Q: Which surface of the target does the binder cover?

A: The target is a bacterial DNA-binding HTH domain-containing protein. The binder, an 82-residue minibinder, lays its third and fourth helices across a mostly helical surface of hydrophobic and polar residues.

Q: These are the starting sequences.

Target: MIDTSRLVGIIYSRGLSRAKVAKKLGITPKTFYEKMKKGVFTSTEIEAMIVMLDIDAPMEIFFSQVVAQEATRGKGEK

Binder: SVEDALANIDSLSKKELKRLQKDLERLARRVAHKMSPALRKMAAPLLAALRRSVNDPNASIETIRDIARFTAQFLLSVAARN

This is the structural model for those sequences.
Amino acid sequence: MIDTSRLVGIIYSRGLSRAKVAKKLGITPKTFYEKMKKGVFTSTEIEAMIVMLDIDAPMEIFFSQVVAQEATRGKGEK
Amino acid sequence: SVEDALANIDSLSKKELKRLQKDLERLARRVAHKMSPALRKMAAPLLAALRRSVNDPNASIETIRDIARFTAQFLLSVAARN
């Protein structure tokens, strides 16, 4: 669902923390952690993170399972 | 409805998933005014992936269900924006 490792890496590379990102989203750090674990962010939260973190490839982060499934189209039979 | 289909996603047939795909395209058009360019850039690939999967004879039904779930969750969250 979400590429958690890549999202955390981007947060650190922008000089932020998960707690600071959660604050900017208007949610608690606990809620942010749970949303990352479940892979369920609202479109408003995703949009805010794209802007604040300058994310170049948001599909690979927020819909990583879709990207992975598309990459294996027609190859899963091997 | 999209909400009903999502609640029952694991029991939908491929035919029902193809209908859901068309309903999600209609939902996307209905909520397009609520989408920033960034959100449109995410909605378009999700809808394209779903359209390709429902028309792919080699796609597993589980793959189609996963893509439909993610697309429906995303678009319903757009629809819920003020």
């Amino acid at each position: 669902m979400i590429d958690t490792s890549r999202l955390v890496g981007i947060i650190y590379s922008r000089g932020l923390s998960r707690a600071k990102v959660a604050k900017k989203l208007g949610i608690t750090p606990k809620t942010f952690y749970e949303k990352m674990k479940k892979g369920v962010f609202t479109s408003t939260e995703i949009e805010a993170m794209i802007v604040m973190l300058d994310i170049d490839a948001p599909m690979e982060i927020f819909f990583s399972q879709v990207v992975a499934q598309e990459a294996t189209r027609g190859k899963g039979e091997k | 409805s999209v909400e009903d289909a999502l609640a029952n996603i694991d029991s939908l047939s491929k035919k029902e998933l193809k209908r859901l795909q068309k309903d999600l395209e209609r939902l996307a058009r209905r909520v397009a005014h609520k989408m920033s360019p960034a959100l449109r850039k995410m909605a378009a690939p999700l809808l394209a992936a779903l359209r390709r999967s429902v028309n792919d004879p080699n796609a597993s039904i589980e793959t189609i269900r996963d893509i439909a779930r993610f697309t429906a969750q995303f678009l319903l969250s757009v629809a819920a924006r003020n």

How certain are the effects of editing this binder?

A: Structures and outcomes alike are a model's predictions, presumably reasonable but not measured.

Q: Round 1 is V to I at position 2. What happens?

A: Binder V2, in helix 1, has no steady target contact. The ranking hardly moves, and the starting design remains the baseline. I2 makes no steady contact either, which probably explains it.

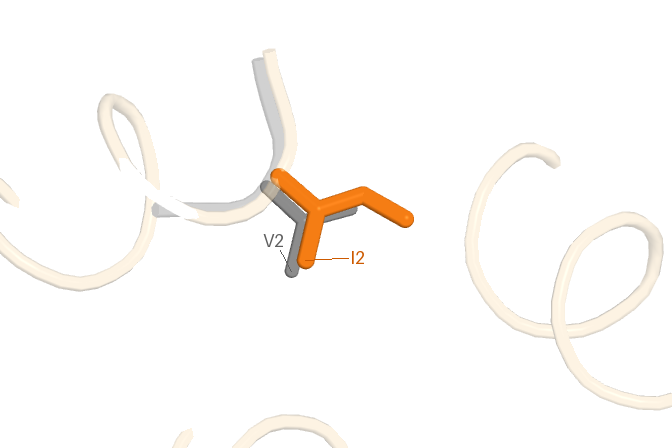
V to I at position 2, with the old side chain gray and the new orange; target residues, otherwise blue, are too distant to draw. Throughout, dashed lines are the polar contacts of just the one model drawn; the text follows the consensus of the predictions, so the two can differ.

Q: What about M to W at position 42?

A: Binder M42, in helix 3, nestles among target I46, P58, M59, F62 and F63. The edit ranks far worse. The binder cannot be placed confidently, suggesting that this hydrophobic pocket cannot accommodate the bulky, rigid rings.

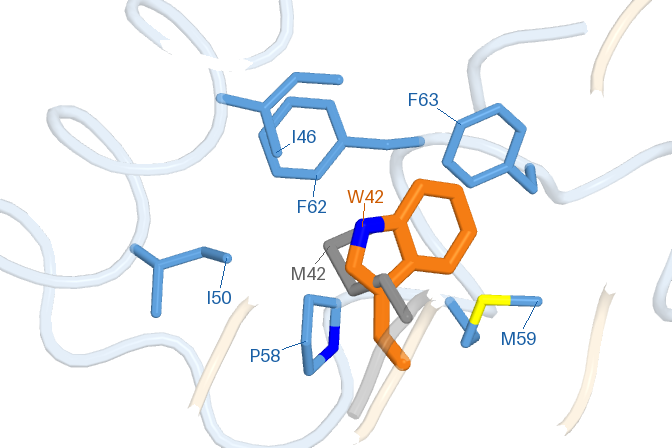
M to W at position 42, overlaid on the baseline pose, with target I46, M59, F62 and F63.

Q: Round 3 pairs T to V at position 63 with Q to R at position 73. The result?

A: In binder helix 4, T63 rests against target Q69, while Q73 has no steady partner. Predicted binding is essentially unchanged, so neither edit stays. V63, similar in shape to threonine, still meets Q69. Binder A38 gains contact with target I50, while binder S77 leaves target T42.

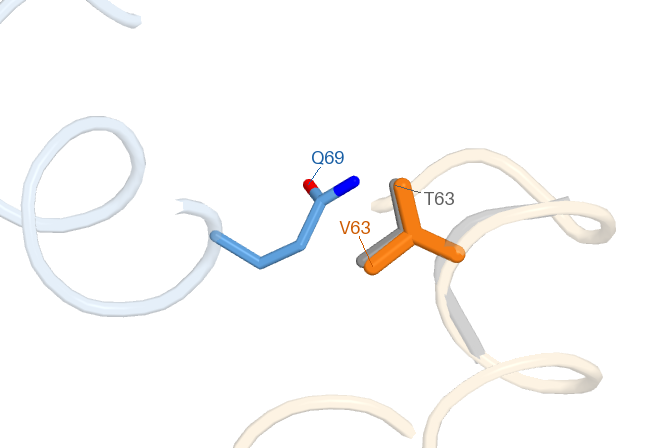
T to V at position 63, beside target Q69.

Q: And D to L at position 66 with S to M at position 77?

A: Both helix 4 residues form hydrogen bonds: D66 to target Q65, and S77 to target S43 and its backbone, while also touching T42. The predicted loss is large. The replacements touch the same partners without those bonds, a plausible cause. Binder M42 also loses target M59, and new contacts from binder A38 and K41 do not compensate.

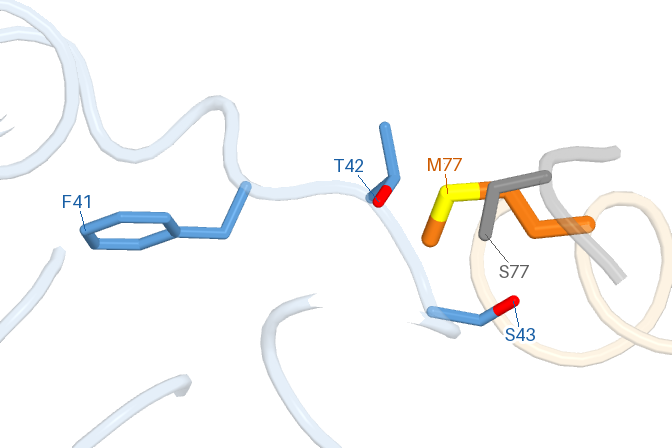
S to M at position 77, with target F41, T42 and S43.

Q: How does F to G at position 70 fare?

A: Binder F70, in helix 4, lies against target M1, F63, Q65 and V66. The edit ranks better and becomes the baseline. G70 only grazes F63, but binder I67 now reaches target V66. Removing the ring may let the helix settle more comfortably.

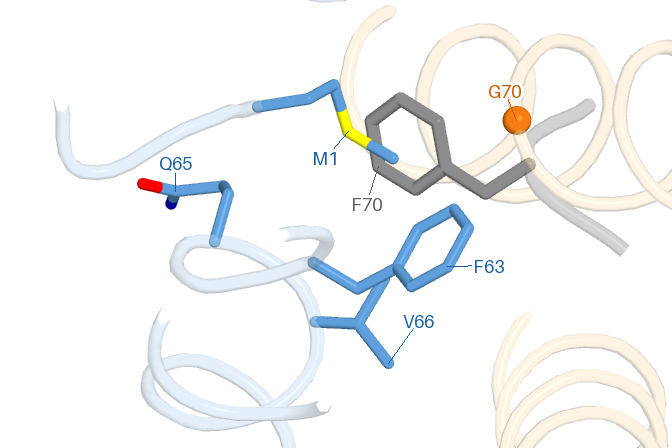
F to G at position 70, with target M1, F63, Q65 and V66.

Q: Round 6 brings R to K at position 30 and D to N at position 66. What follows?

A: In this baseline, neither R30 in helix 2 nor D66 steadily contacts the target. The pair is predicted to improve binding and is kept. N66 rests on target Q65, while K30 stays out of contact. A neutral amide may suit that spot, though neither edit is tested alone.

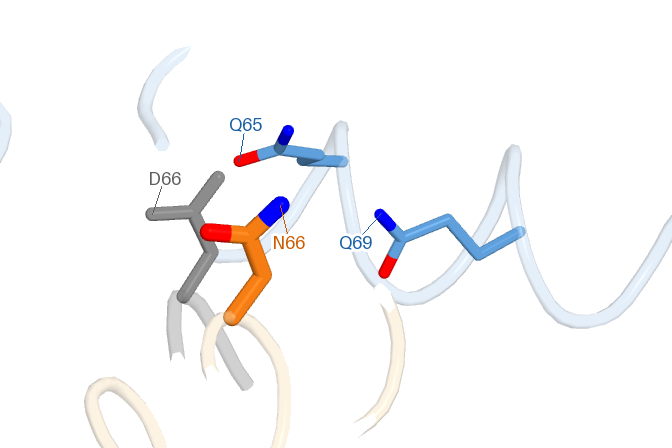
D to N at position 66, with target Q65 and Q69.

Q: What of D to E at position 56 with Q to T at position 73?

A: Binder D56, in a loop, brushes target R73, and binder Q73 now leans on target V40. The pair ranks far worse. E56 keeps its faint contact, but T73 scarcely reaches V40. The shorter side chain may be responsible, though this round cannot separate the edits.

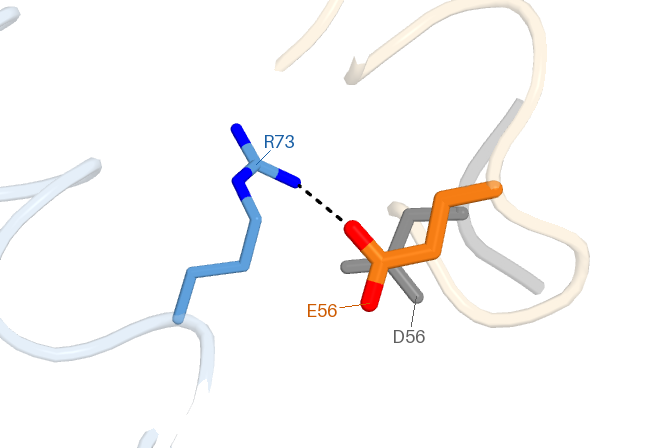
D to E at position 56, beside target R73.

Q: Round 8 is P to A at position 45 with R to T at position 81. How does it compare?

A: Binder P45 touches target M59. Binder R81, in the terminal loop, hydrogen-bonds to target T44 and forms a salt bridge with E47. This is a predicted gain, and both edits join the baseline. A45 keeps M59, T81 only skims target S43 and T44, and binder F74 loses target S43. These contacts do not explain the gain, though replacing proline might steady helix 3.

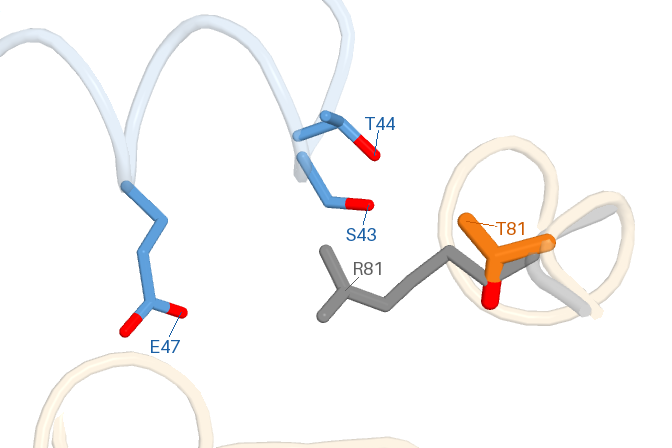
R to T at position 81, with target S43, T44 and E47.

Q: And L to F at position 39 with N to S at position 66?

A: Binder L39, in helix 3, sits against target S43 and E47, while N66 now only grazes target Q65 and Q69. The edits are predicted to impair binding greatly. S66 stays marginal. F39 adds target I46 and I50, but binder M42 loses target I46 and F62, and binder Q73 loses target V40. The ring may crowd M42 out of its seat.

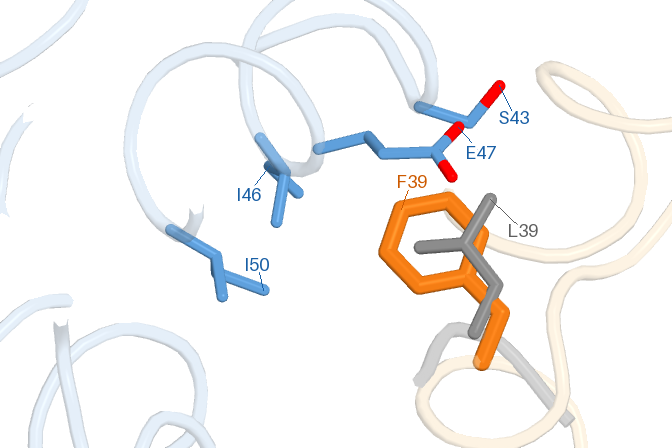
L to F at position 39, with target S43, I46, E47 and I50.

Q: What comes of A to S at position 45 with A to L at position 59?

A: Binder A45 touches target M59, and binder A59, in a loop, has no steady contact. The design ranks about level, so the baseline stands. S45 keeps its partner, L59 brushes target Q69 and R73, and binder S53 hydrogen-bonds to R73. These peripheral additions apparently matter little.

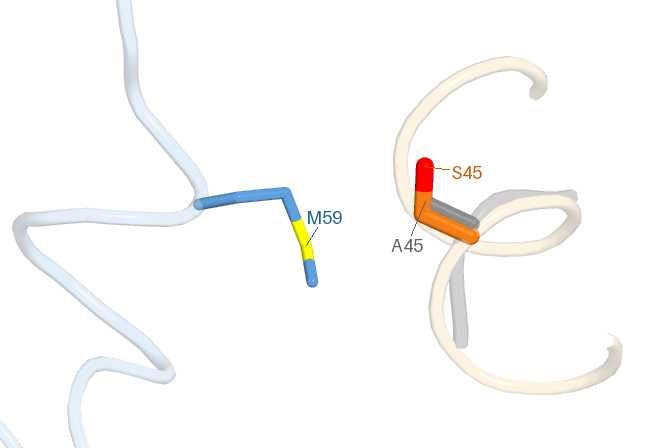
A to S at position 45, beside target M59.

Q: Round 11 combines M to Q at position 42 and S to R at position 60. What is predicted?

A: Binder M42 fills its hydrophobic pocket, while loop residue S60 has no steady target partner. A large predicted loss follows, with no reliable placement of the binder. Burying a polar amide is the likelier problem, but R60 could contribute.

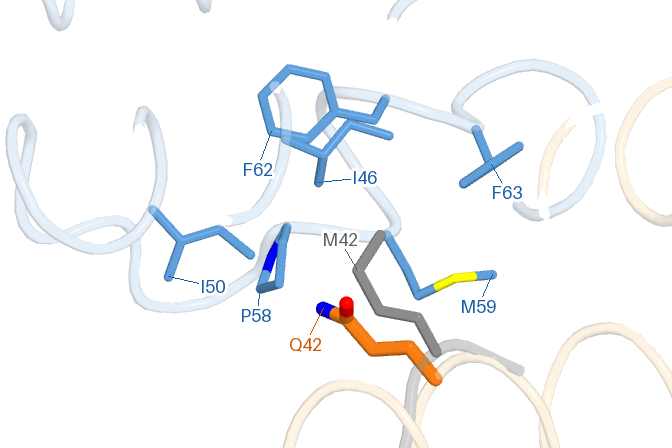
M to Q at position 42, overlaid on the baseline pose, with target I46, M59, F62 and F63.

Q: How about S to V at position 60 with F to W at position 74?

A: Binder S60 lacks steady contact, whereas F74, in helix 4, presses on target I46 and F63. The pair ranks far worse. The complex becomes uncertain, perhaps because tryptophan is too large here, although its effect is not isolated.

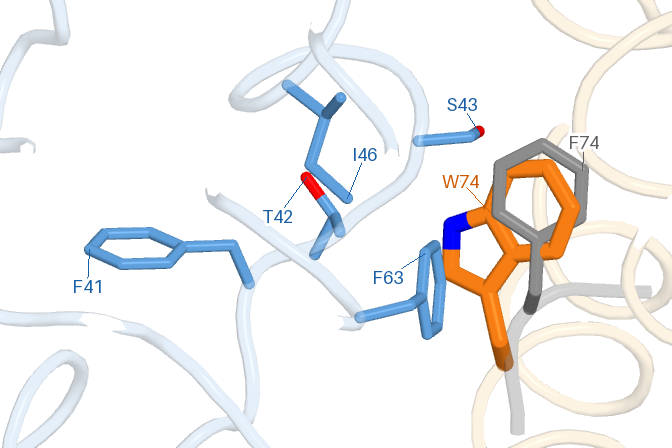
F to W at position 74, with target S43, I46 and F63.

Q: And F to K at position 74 with S to Y at position 77?

A: Binder F74 covers target I46 and F63, and S77 touches target T42 and hydrogen-bonds to S43. Together the edits are predicted to impair binding severely. No dependable arrangement emerges. Either a charge on hydrophobic surface or a large ring in serine's place could be responsible.

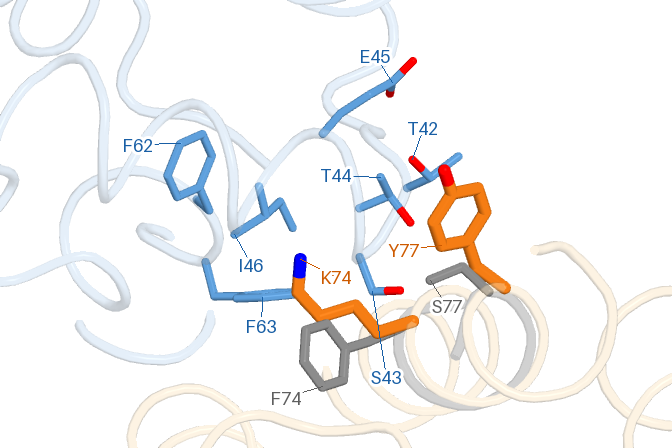
F to K at position 74 and S to Y at position 77, overlaid on the baseline pose, with target T42, S43, I46 and F63.

Q: Round 14 has N to H at position 66 and F to K at position 74. Where does it rank?

A: Binder N66 skims target Q65 and Q69, and F74 meets target I46 and F63. It ranks far worse, again without a trustworthy placement. With S77 intact this time, suspicion falls on the shared K74.

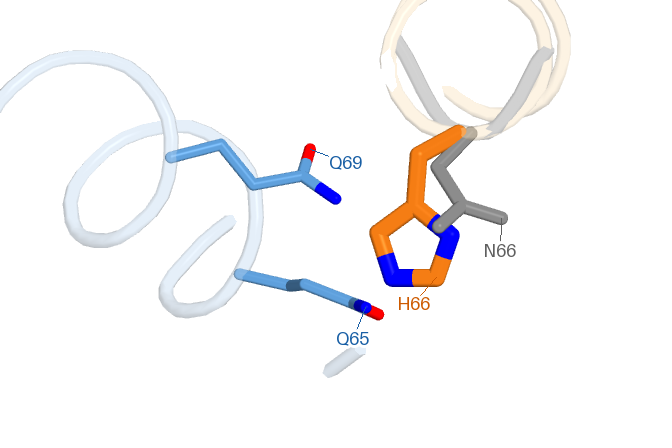
N to H at position 66, overlaid on the baseline pose, with target Q65 and Q69.

Q: What about M to V at position 42 with Q to Y at position 73?

A: Binder M42 spans its pocket, and Q73 meets target V40. The predicted loss is large. V42 retains only target P58 and F63, and Y73 has no steady contact. Valine seems too short to fill the pocket, though both edits may contribute.

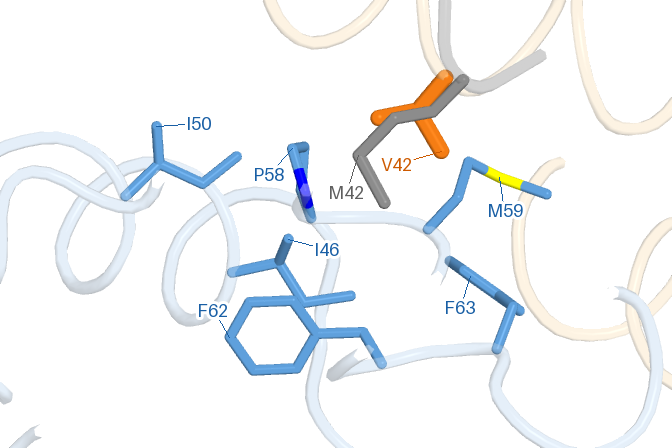
M to V at position 42, with target I46, P58, M59, F62 and F63.

Q: What does D to E at position 56 do alone?

A: Binder D56 lightly touches target R73. The ranking is about the same, and the baseline stays. E56 preserves the charge and the faint contact. That points to T73 as the problem in round 7, although the baseline has since changed.

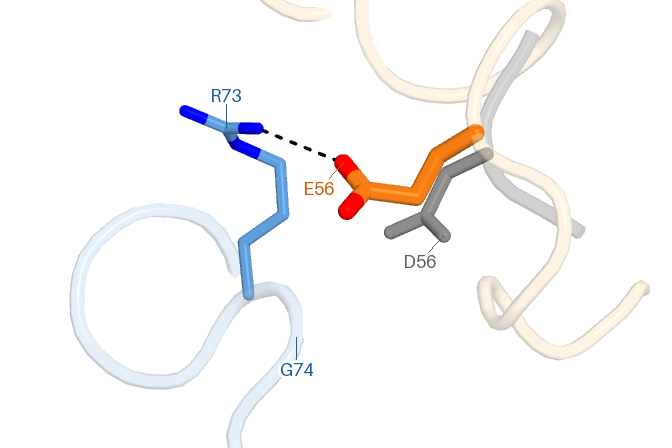
D to E at position 56, with target R73 and G74.

Q: And L to E at position 39 with R to P at position 52?

A: Binder L39 meets target S43 and E47. Binder R52, also in helix 3, forms a salt bridge with target E70 and lies against the like-charged R73. The pair ranks far worse, and its placement is unresolved. E39 may repel target E47, while proline would remove the bridge and could distort the helix.

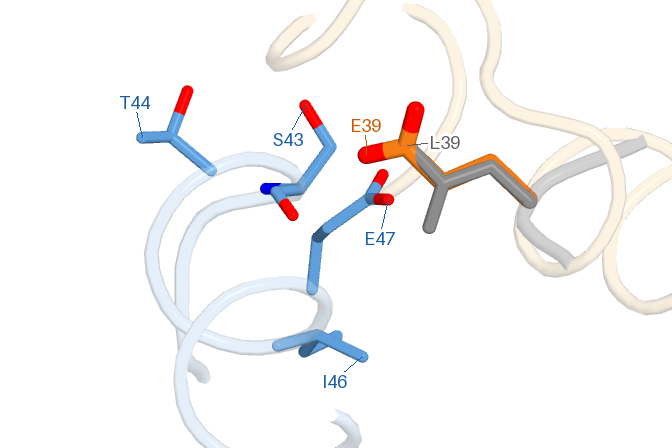
L to E at position 39, overlaid on the baseline pose, with target S43, T44, I46 and E47.

Q: Which design is best overall?

A: The round 8 baseline, which ranks far better than the start. It carries R to K at position 30, P to A at position 45, D to N at position 66, F to G at position 70 and R to T at position 81.

Its sequence: SVEDALANIDSLSKKELKRLQKDLERLARKVAHKMSPALRKMAAALLAALRRSVNDPNASIETIRNIARGTAQFLLSVAATN

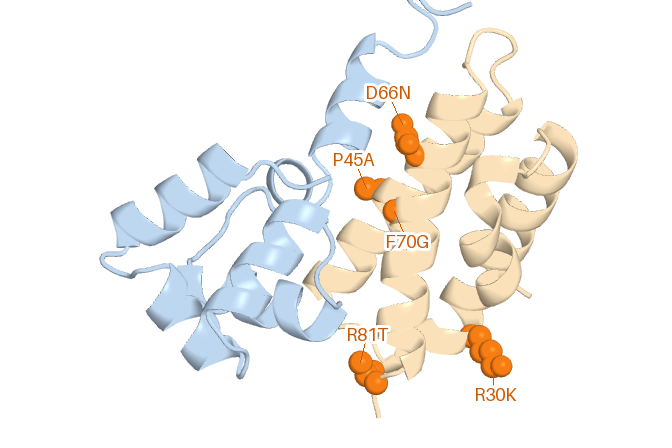
The final complex, with the target pale blue, the binder pale orange and side chains differing from the start as orange spheres.

Q: What does this target want from a binder?

A: The predictions favor well-fitted hydrophobic side chains over target I46, M59, F63 and V66: a long, flexible M42 and an aromatic F74, supported by binder L46 and I67. Glycine is preferred to phenylalanine at position 70, so more contact is not always better.

Around that core, binder S36 and L39 meet target E47, a small S77 hydrogen-bonds to target S43, Q73 reaches target V40, and a positive R52 pairs with target E70.

The predictions disfavor tryptophan at position 42. Paired edits also caution against short or polar residues there, larger or charged ones at 39 and 74, bulk at 77, threonine at 73 and proline at 52.